The target was 7,8-dihydroneopterin aldolase from Bacteroidota, or possibly one domain of it, with this sequence: MKATSMYIYLEGVRFFGHHGVDPQETIVGANFTVDLKLKTDFTHAAQTDELEGTISYADVHAVVKEEMKTPSKLLEHVCERIGQRLFRDFPTIQEIAIRLSKENPPMGSDCKNVGVEVHYTR

The starting binder was an antibody Fv with these two chains: VH: EVQLVQSGAEVKKPGASVKVSCKASGYTFGWFPYHWVRQAPGQGLEWIGGILSSDNARIYRRKFQGRVTMTADTSTSTVYMELSSLRSEDTAVYYCARNQEGSFDYWGQGTLVTVSS VL: DVQVTQSPSSLSASVGDRVTITCRSSQSISNGSQSPGISWYLHKPGKAPQLLIYEASKLYSGVPDRFSGSGSGTDFTLTISSLQPEDFATYYCMQLHKNPLTFGQGTKVEIK

Predicted complex (target, then binder):
Amino acid sequence: MKATSMYIYLEGVRFFGHHGVDPQETIVGANFTVDLKLKTDFTHAAQTDELEGTISYADVHAVVKEEMKTPSKLLEHVCERIGQRLFRDFPTIQEIAIRLSKENPPMGSDCKNVGVEVHYTR
Amino acid sequence: EVQLVQSGAEVKKPGASVKVSCKASGYTFGWFPYHWVRQAPGQGLEWIGGILSSDNARIYRRKFQGRVTMTADTSTSTVYMELSSLRSEDTAVYYCARNQEGSFDYWGQGTLVTVSS
Amino acid sequence: DVQVTQSPSSLSASVGDRVTITCRSSQSISNGSQSPGISWYLHKPGKAPQLLIYEASKLYSGVPDRFSGSGSGTDFTLTISSLQPEDFATYYCMQLHKNPLTFGQGTKVEIK
């Protein structure tokens, strides 16, 4: 039995943040959701039940939490920071898919969420 | 330790201006917006406006528009509120506060501004 | 503008009493998921306000668990389950749903 691809994911991670270009929104703040999918080889951890061979979800979450604190005008820029930091801090990550969504308030436009999705390779 | 430390009390005449400072320490200054809130004698709390230093964004309550200016100095981790054309009804304690998680979790100690002839 | 109105304006109570303060907004408050942008503050003379409750029901770190918050839509409640001598203060709700941010008029809690 051989795995052909292996992923670690965080889904629906919610943050309150101050990203955007409109001062009315950025100074008050808004809710954001981050979805991550990380391609990595955890064959050793899967075979041995040892934490050494995989990536800690808690450590990934801490990186995302910290990067979400610095306000940025563009969600694209936030994704770039998260991707760069994750590749640096977790050398075994091969690919990163990031979806960063902002909950759109009803009074501006009539959509539930707006956001960006980026797929990175090392 | 997280702290917001404000400048000292001020006595002003009607028509003058006042500039109150609020120095942040113990965390990364640019992560949060800062808001100014005042309380006149015998009155409740009144929001004046807010500033996000990272992109120099500002919002002001409409009644203060044209009389208030909020600025930030990232090199000293300090936000400022300047209120011009002072009137006796501007006599109040002025507070700065940090906005974290949609609430004001840390407040400065307050600055009494007295406007009297 | 979103207005928030507190009730009662003042009350007197004894140590150990259960105290309930209400905050009613002029518009339904939504803050995305299930966490309305309503926060509660305690304010004593000569001191800065202190955060008690955020997102309507979340207890701020270090605040005693005798304080609790609840509510949704337009009606929100702060409850002190067993009033202590140090709870003598004025209490404010604040909405952080729409600019301009607005406070309730305050509720003064006096200990008999």
């Amino acid at each position: 039995m051989k795995a052909t691809s292996m992923y670690i994911y965080l889904e629906g991670v919610r943050f309150f943040g101050h990203h955007g270009v409109d001062p009315q929104e950025t100074i008050v703040g808004a809710n954001f959701t981050v979805d991550l999918k990380l391609k990595t080889d955890f064959t050793h951890a899967a075979q041995t039940d040892e934490l050494e061979g995989t990536i800690s979800y808690a450590d990934v979450h801490a990186v995302v939490k910290e990067e979400m604190k610095t306000p940025s005008k563009l969600l694209e820029h936030v994704c770039e920071r998260i991707g760069q930091r994750l590749f640096r801090d977790f050398p075994t990550i091969q690919e990163i898919a990031i979806r960063l969504s902002k909950e759109n308030p009803p009074m501006g436009s009539d959509c539930k969420n707006v956001g960006v999705e980026v797929h990175y390779t090392r | 330790e997280v702290q917001l430390v404000q400048s000292g009390a001020e006595v002003k005449k009607p028509g003058a201006s006042v500039k109150v400072s609020c120095k942040a320490s113990g965390y990364t200054f640019g992560w949060f917006p800062y808001h100014w809130v005042r309380q006149a004698p015998g009155q409740g709390l009144e929001w004046i406006g807010g500033i996000l230093s990272s992109d120099n964004a500002r919002i002001y309550r409409r009644k203060f528009q044209g009389r208030v200016t909020m600025t930030a100095d990232t090199s000293t981790s300090t936000v400022y509120m300047e209120l011009s054309s002072l009137r006796s009804e501007d006599t109040a304690v002025y507070y700065c506060a940090r906005n974290q998680e949609g609430s004001f979790d840390y407040w400065g100690q307050g600055t009494l501004v007295t406007v009297s002839s | 503008d979103v207005q928030v109105t507190q009730s009662p304006s003042s009350l007197s109570a004894s140590v150990g009493d259960r105290v309930t303060i209400t905050c009613r907004s002029s518009q339904s408050i939504s803050n995305g998921s299930q966490s309305p942008g309503i926060s509660w503050y305690l304010h004593k003379p000569g001191k800065a306000p202190q955060l008690l409750i955020y997102e309507a029901s979340k207890l701020y770190s270090g605040v005693p668990d005798r304080f609790s918050g609840s509510g949704s839509g337009t009606d929100f409640t702060l409850t002190i389950s067993s009033l202590q001598p140090e709870d003598f203060a004025t209490y404010y709700c604040m909405q952080l749903h729409k600019n301009p941010l607005t406070f309730g008029q305050g509720t003064k809690v006096e200990i008999k």

Residues are numbered sequentially along each chain, not by an antibody scheme. Binder positions carry the prefix VH or VL, and residues without a prefix belong to the target. No binding measurement enters this account, and every structure and outcome is a prediction.

The site centred on a short target helix bearing Pro23, Gln24, Thr26, Ile27 and Val28. In the starting model, VH Pro33, VH His35, VH Ala57 and VH Ile59 surrounded Ile27, while VL Leu96 lay against Val28. VH Asn99 hydrogen-bonded to the backbone of both target residues, and VL Asn99 to Gln24. On one flank, VH Trp31 and VH Leu52 met the stretch from Lys69 to Pro71. Elsewhere, VL Lys58 sat near the like charge of Arg14. A script chose the mutations, and each variant was built on the running best and compared with it.

## Variant 1: VH position 55

VH D55L, in CDR-H2, was predicted to be helpful. The aspartate had only grazed Gly20, Thr26 and Lys73, whereas leucine rested against Thr26, Pro71 and Ser72. A carboxylate is costly to remove from water, and the branched hydrocarbon probably fitted better beside the proline ring and threonine methyl group. This variant became the running best.

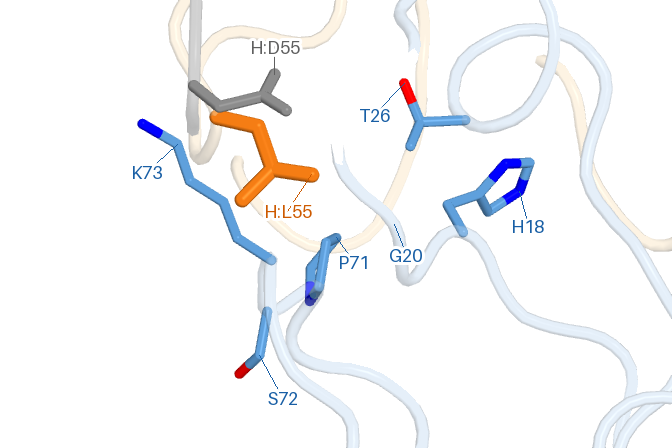
VH D55L is shown near Thr26, Pro71 and Ser72, with the old side chain gray, the new one orange and target residues blue. These views use one predicted model apiece and draw its polar contacts as dashes; the discussion ignores those that don't recur across predictions.

## Variant 2: VL position 30

VL S30T was predicted to be harmless but brought no gain. Neither serine nor threonine made a lasting target contact from this CDR-L1 position, so the added methyl group presumably had nothing to engage. The mutation was not kept.

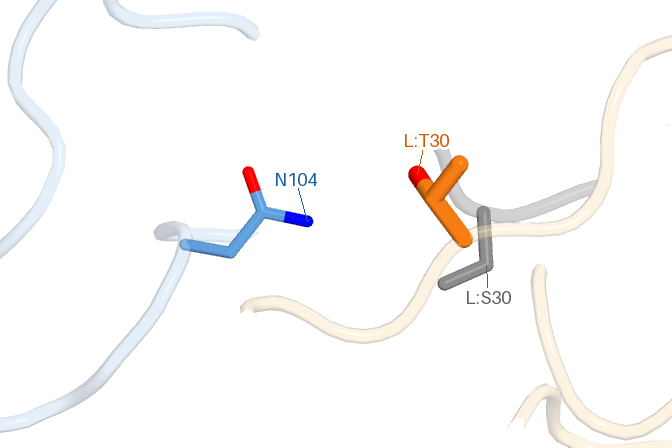
VL S30T is shown with target Asn104.

## Variant 3: VH 55 and VL 31

With VH L55M and VL N31E, predicted affinity decreased. Methionine retained Pro71 and Ser72 but exchanged Thr26 for Lys73. VH Trp31 gained contact with Pro71, while VH Asn99 lost its hydrogen bond to the Val28 backbone. VL position 31 had no stable partner before or after. Leucine's shape may have mattered beyond its hydrophobicity, although the glutamate could also have contributed. Both mutations were dropped.

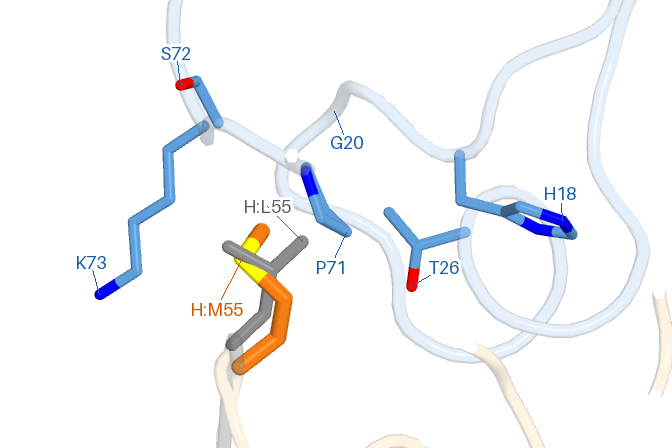
VH L55M is shown beside Thr26, Pro71, Ser72 and Lys73.

## Variant 4: VH 51 and 55

VH I51P with VH L55H was predicted to be severely damaging. Previously, VH Ile51 had brushed Ile27 and VH Leu55 had covered Thr26, Pro71 and Ser72. The variant could not be placed reliably on the target, so its contacts were unknown. Proline might have distorted the start of CDR-H2, or the more polar histidine might have fitted poorly. The running best stood.

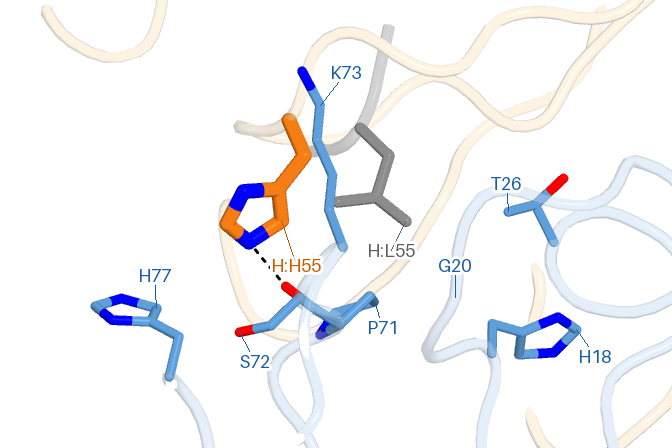
VH L55H is shown with Thr26, Pro71 and Ser72.

## Variant 5: VL position 31

VL N31Y left predicted affinity essentially unchanged. Tyrosine formed a hydrogen bond to the backbone of Asn104, where asparagine had made no persistent contact. An exposed hydrogen bond often merely replaces one to water, which may explain the lack of benefit. The variant was set aside.

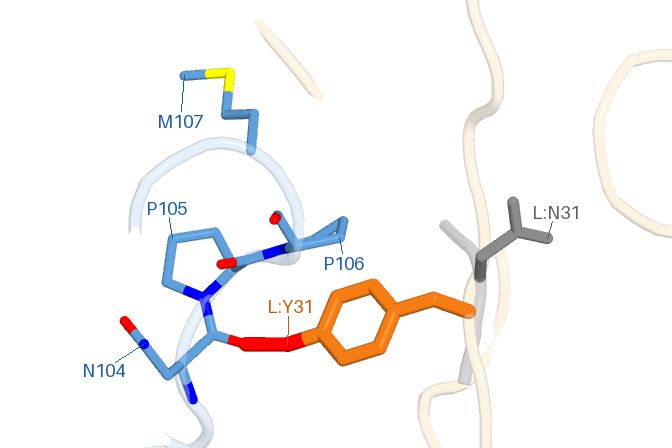
VL N31Y is shown near Asn104, Pro105 and Pro106.

## Variant 6: VH 31, 52, 55 and 102

Predicted affinity decreased sharply with VH W31Y, VH L52Y, VH L55Q and VH G102V. The tryptophan and two leucines had together held Thr26 and the stretch from Lys69 to Ser72, while the glycine had lain at the edge of Phe16. No dependable complex emerged. Altering so much of one flank plausibly undermined it, but no single mutation could be blamed, and none was retained.

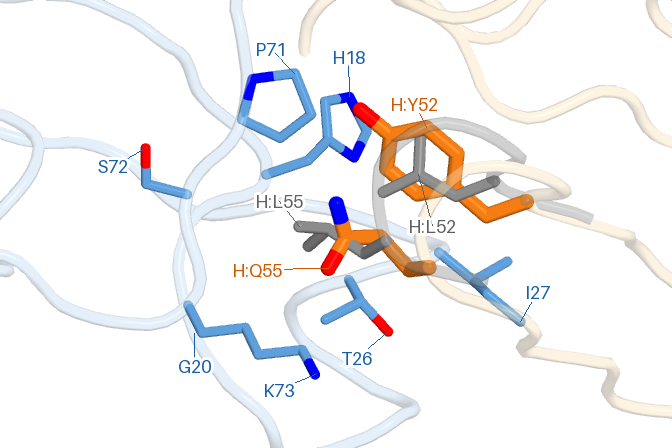
VH L55Q and VH L52Y are shown with Thr26, Ile27 and Pro71.

## Variant 7: VH 54 and 101, VL 31 and 33

The combination of VH S54D, VH E101D, VL N31V and VL S33G was predicted to be harmful. The VH positions stayed in marginal contact with Pro71 and Phe16, respectively, and VL position 31 still lacked a partner. VL Gly33 gave up the serine's faint contacts with Arg14 and Glu103. VL Lys58 came close to Arg14, suggesting some repulsion, but these small changes did not clearly explain the decline. The set was discarded.

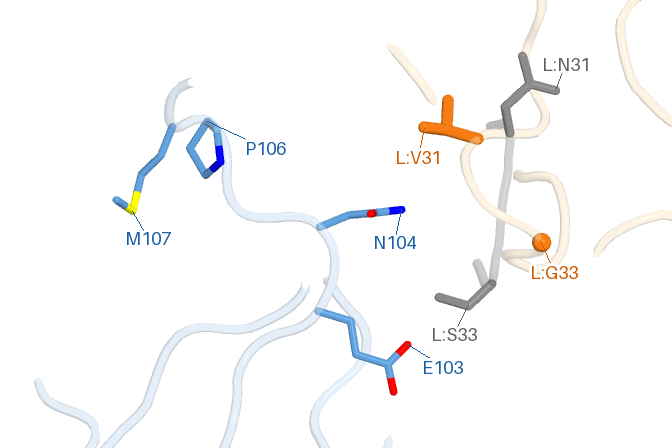
VL S33G and VL N31V are shown near Glu103 and Asn104.

## Variant 8: VH 52 and 59

VH L52Y with VH I59F was predicted to be very harmful. Tyrosine kept the leucine's contacts with Thr26 and Pro71 and added His18. Phenylalanine, however, only skimmed Gln24 and Ile27, where isoleucine had fitted against both and Pro23. Aromatic rings may have been too bulky for this close fit around the helix, though their separate effects were unresolved. Neither was carried forward.

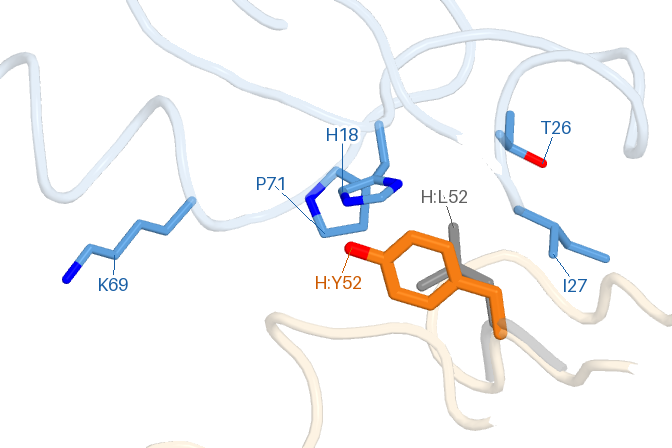
VH L52Y is shown with His18, Thr26 and Pro71.

## Variant 9: VH 102 and VL 96

VH G102F with VL L96T was predicted to be tolerated, without net benefit. Glycine had scarcely reached Phe16, whereas phenylalanine spread over Phe16, Val28, Gly29 and Ala30, and VH Glu101 also settled against Phe16. In exchange, the smaller threonine largely let go of Val28, VH Trp31 lost its packing and hydrogen bond with Thr70, and VH Asn99 lost its bond to the Ile27 backbone. Gains and losses may have cancelled, and the running best was unchanged.

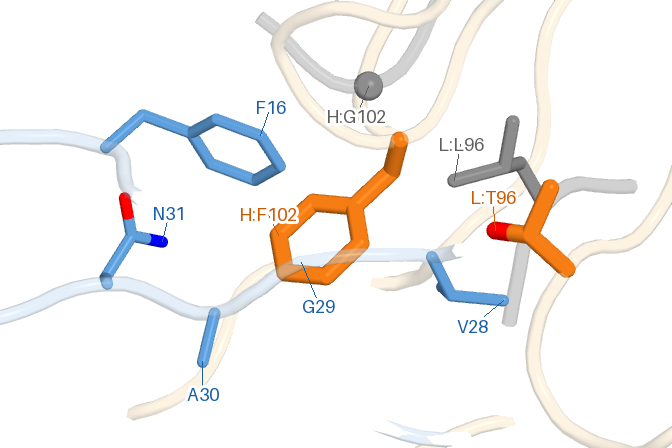
VH G102F and VL L96T are shown with Phe16, Val28, Gly29 and Ala30.

## Variant 10: VL position 96

With VL L96I, predicted affinity held level. Isoleucine lay against Val28 as leucine had, suggesting that either branching pattern could supply this hydrophobic contact. Leucine stayed.

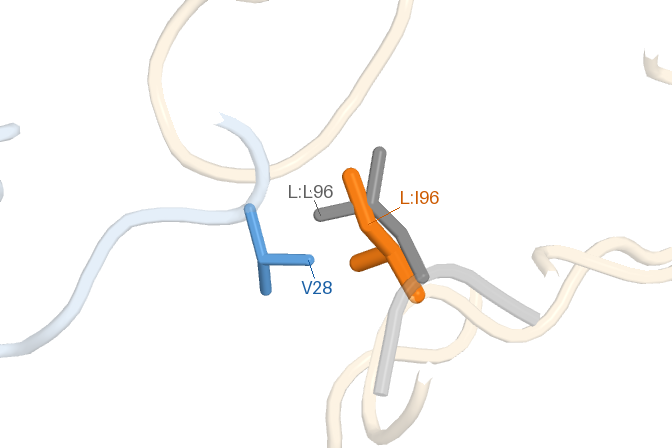
VL L96I is shown beside Val28.

## Variant 11: VH 30 and VL 34

VH G30L and VL Q34K together were predicted to be harmless. Leucine, like glycine, hardly reached Pro71. Lysine turned the glutamine's glancing contact with target Asn31 into closer packing, while VH Asn99 lost its bond to the Val28 backbone. The exchange offered no evident advantage and was not adopted.

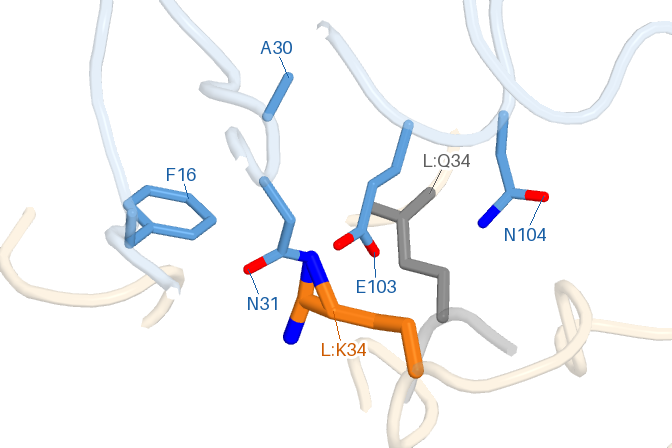
VL Q34K is shown near target Asn31 and Glu103.

## Variant 12: VH position 30

On its own, VH G30L was predicted to be neutral. Contact with Pro71 remained slight despite the larger side chain, so the added hydrophobic surface apparently went unused. Glycine was retained.

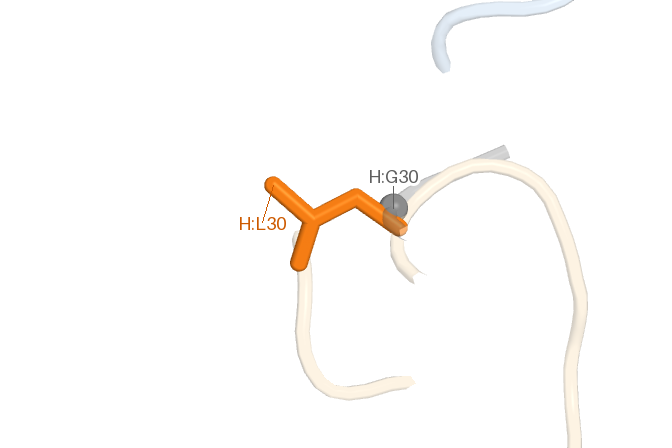
VH G30L is shown with no target residue near enough to draw.

## Variant 13: VH 57 and 100, VL 31 and 32

Predicted affinity increased with VH A57M, VH Q100E, VL N31Y and VL G32Y. Methionine preserved the alanine's contacts with Pro23 and Ile27 and extended to Val21, Thr26 and Lys73. VL Tyr32 leaned on Lys112, whereas glycine had only brushed Pro106. Neither VH Glu100 nor VL Tyr31 had a consistent partner in this model.

The surroundings adjusted too. VH Leu52 and VH Leu55 relinquished Thr26, VH Leu52 gained Ile27, and VH Trp31 reached Glu66. VH Asn99 lost its bond to the Ile27 backbone, and VL Lys58 approached Arg14. A flexible methionine filling space beside the helix was a plausible source of the gain, but it was never tested alone. All four mutations entered the running best.

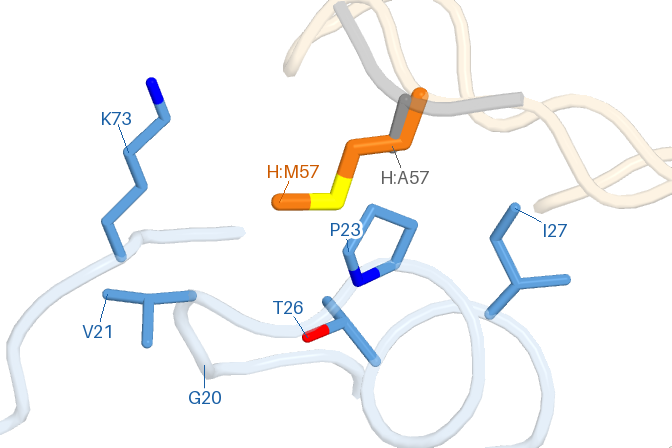
VH A57M is shown among Val21, Pro23, Thr26, Ile27 and Lys73.

## Variant 14: VL position 33

VL S33N was predicted to be tolerated. Light contacts with Arg14 and Glu103 gave way to equally light ones with target Asn31 and Glu103. VH Glu101 gained packing against Phe16, while VL Ser35 lost a hydrogen bond to Arg14. With no overall improvement, serine remained.

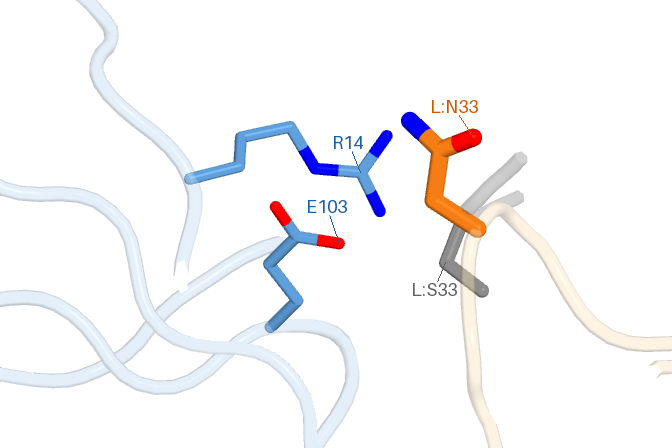
VL S33N is shown with Arg14 and Glu103.

## Variant 15: VL 29 and 32

VL I29L with VL Y32H made little difference to predicted affinity. VL position 29 engaged the target in neither form. Histidine lost the tyrosine's contact with Lys112 and only grazed Asn104, which suggested that packing against Lys112 was dispensable. The running best was kept.

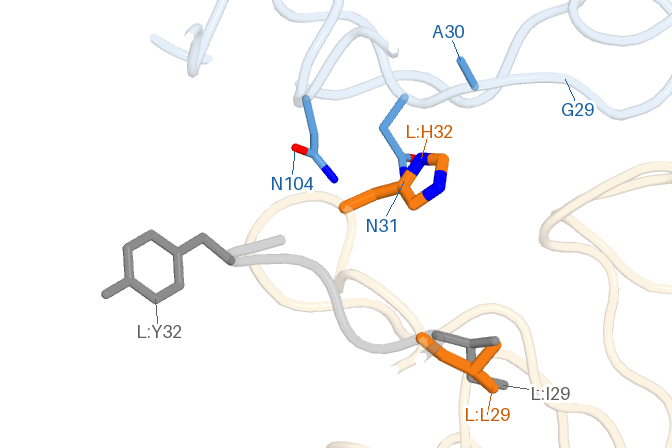
VL Y32H and VL I29L are shown near target Asn31 and Asn104, with the old binder laid onto the new pose.

## Variant 16: VH 32 and 102

VH F32Y with VH G102F was predicted to be advantageous. VH Phe32 had lacked a regular target contact, but tyrosine, with its added hydroxyl, hydrogen-bonded to Lys69. VH Phe102 again covered Phe16, Val28, Gly29 and Ala30, a largely nonpolar patch that glycine had left almost untouched. Unlike in variant 9, VL Leu96 was preserved, which may have allowed the ring to add to the existing packing around Val28. The new hydrogen bond could also have contributed, so the credit belonged to the pair. Both were carried forward.

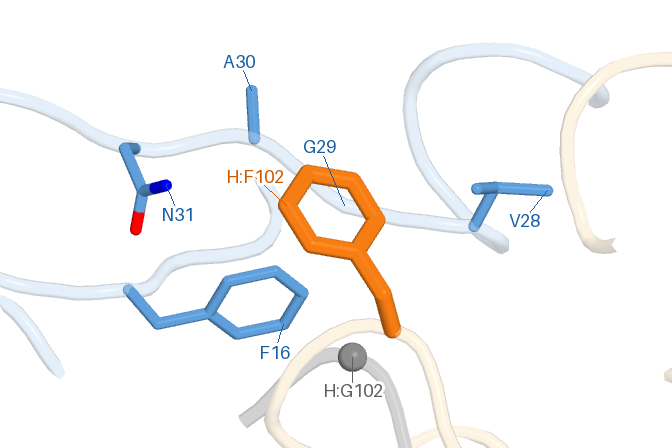
VH G102F is shown against Phe16, Val28, Gly29 and Ala30.

## Variant 17: VH 50, 58, 100 and 102

VH G50K, VH R58G, VH E100R and VH F102M were together predicted to be highly damaging. In the running best, VH Gly50 and VH Arg58 had bordered Ile27, VH Glu100 had come to form a salt bridge with Lys69, and VH Phe102 had covered the Phe16 patch. The variant's placement was too uncertain to assign contacts. Lysine crowding Ile27, arginine repelling Lys69, a looser CDR-H2 and loss of the ring were all possible causes. The variant was rejected.

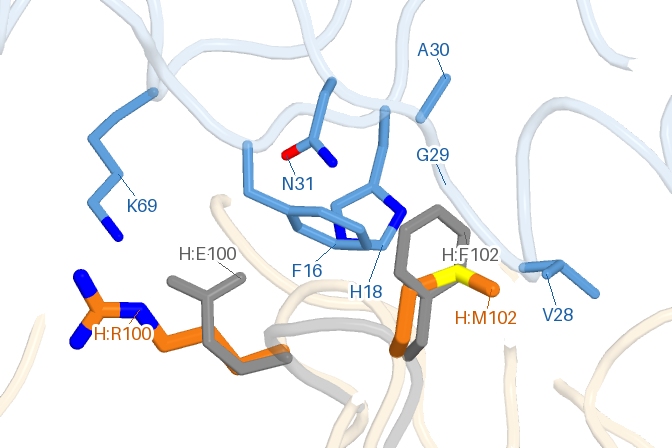
VH F102M and VH E100R are shown with Phe16, Val28 and Lys69, with the variant laid onto the earlier design's pose.

## The resulting design

Variant 16 was the best overall, with a confidently modelled interface and a large predicted improvement over the start. It carried VH F32Y, VH D55L, VH A57M, VH Q100E, VH G102F, VL N31Y and VL G32Y.

Its sequence was: VH: EVQLVQSGAEVKKPGASVKVSCKASGYTFGWYPYHWVRQAPGQGLEWIGGILSSLNMRIYRRKFQGRVTMTADTSTSTVYMELSSLRSEDTAVYYCARNEEFSFDYWGQGTLVTVSS VL: DVQVTQSPSSLSASVGDRVTITCRSSQSISYYSQSPGISWYLHKPGKAPQLLIYEASKLYSGVPDRFSGSGSGTDFTLTISSLQPEDFATYYCMQLHKNPLTFGQGTKVEIK

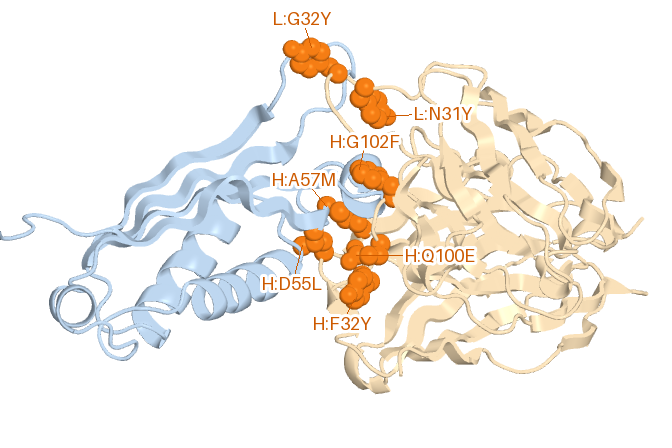
The final complex is shown with the target pale blue, the binder pale orange and the side chains that differ from the start as orange spheres.

The predictions favored a hydrophobic enclosure around the Pro23 to Val28 helix and the neighbouring Pro71 loop. VH Pro33, VH Leu52, VH Met57 and VH Ile59 surrounded Ile27, and either leucine or isoleucine at VL position 96 served Val28. Leucine at VH position 55, against Pro71, was the only gain isolated by a single mutation. Beside this core, the favored design placed an aromatic VH Phe102 on the Phe16 patch and a polar VL Asn99 at Gln24. It met Lys69 with packing from VH Trp31, a hydrogen bond from VH Tyr32 and a negative charge from VH Glu100.

The predictions disfavored combinations that put aromatic rings at VH positions 52 and 59, replaced VH Leu55, introduced proline at VH position 51, or brought positive charge near Ile27 and Lys69, although each warning rested on several simultaneous mutations. Changes confined to CDR-L1 or VH position 30 made little difference. Overall, the models favored closely fitted nonpolar side chains around the helix, with complementary polar groups at its edges.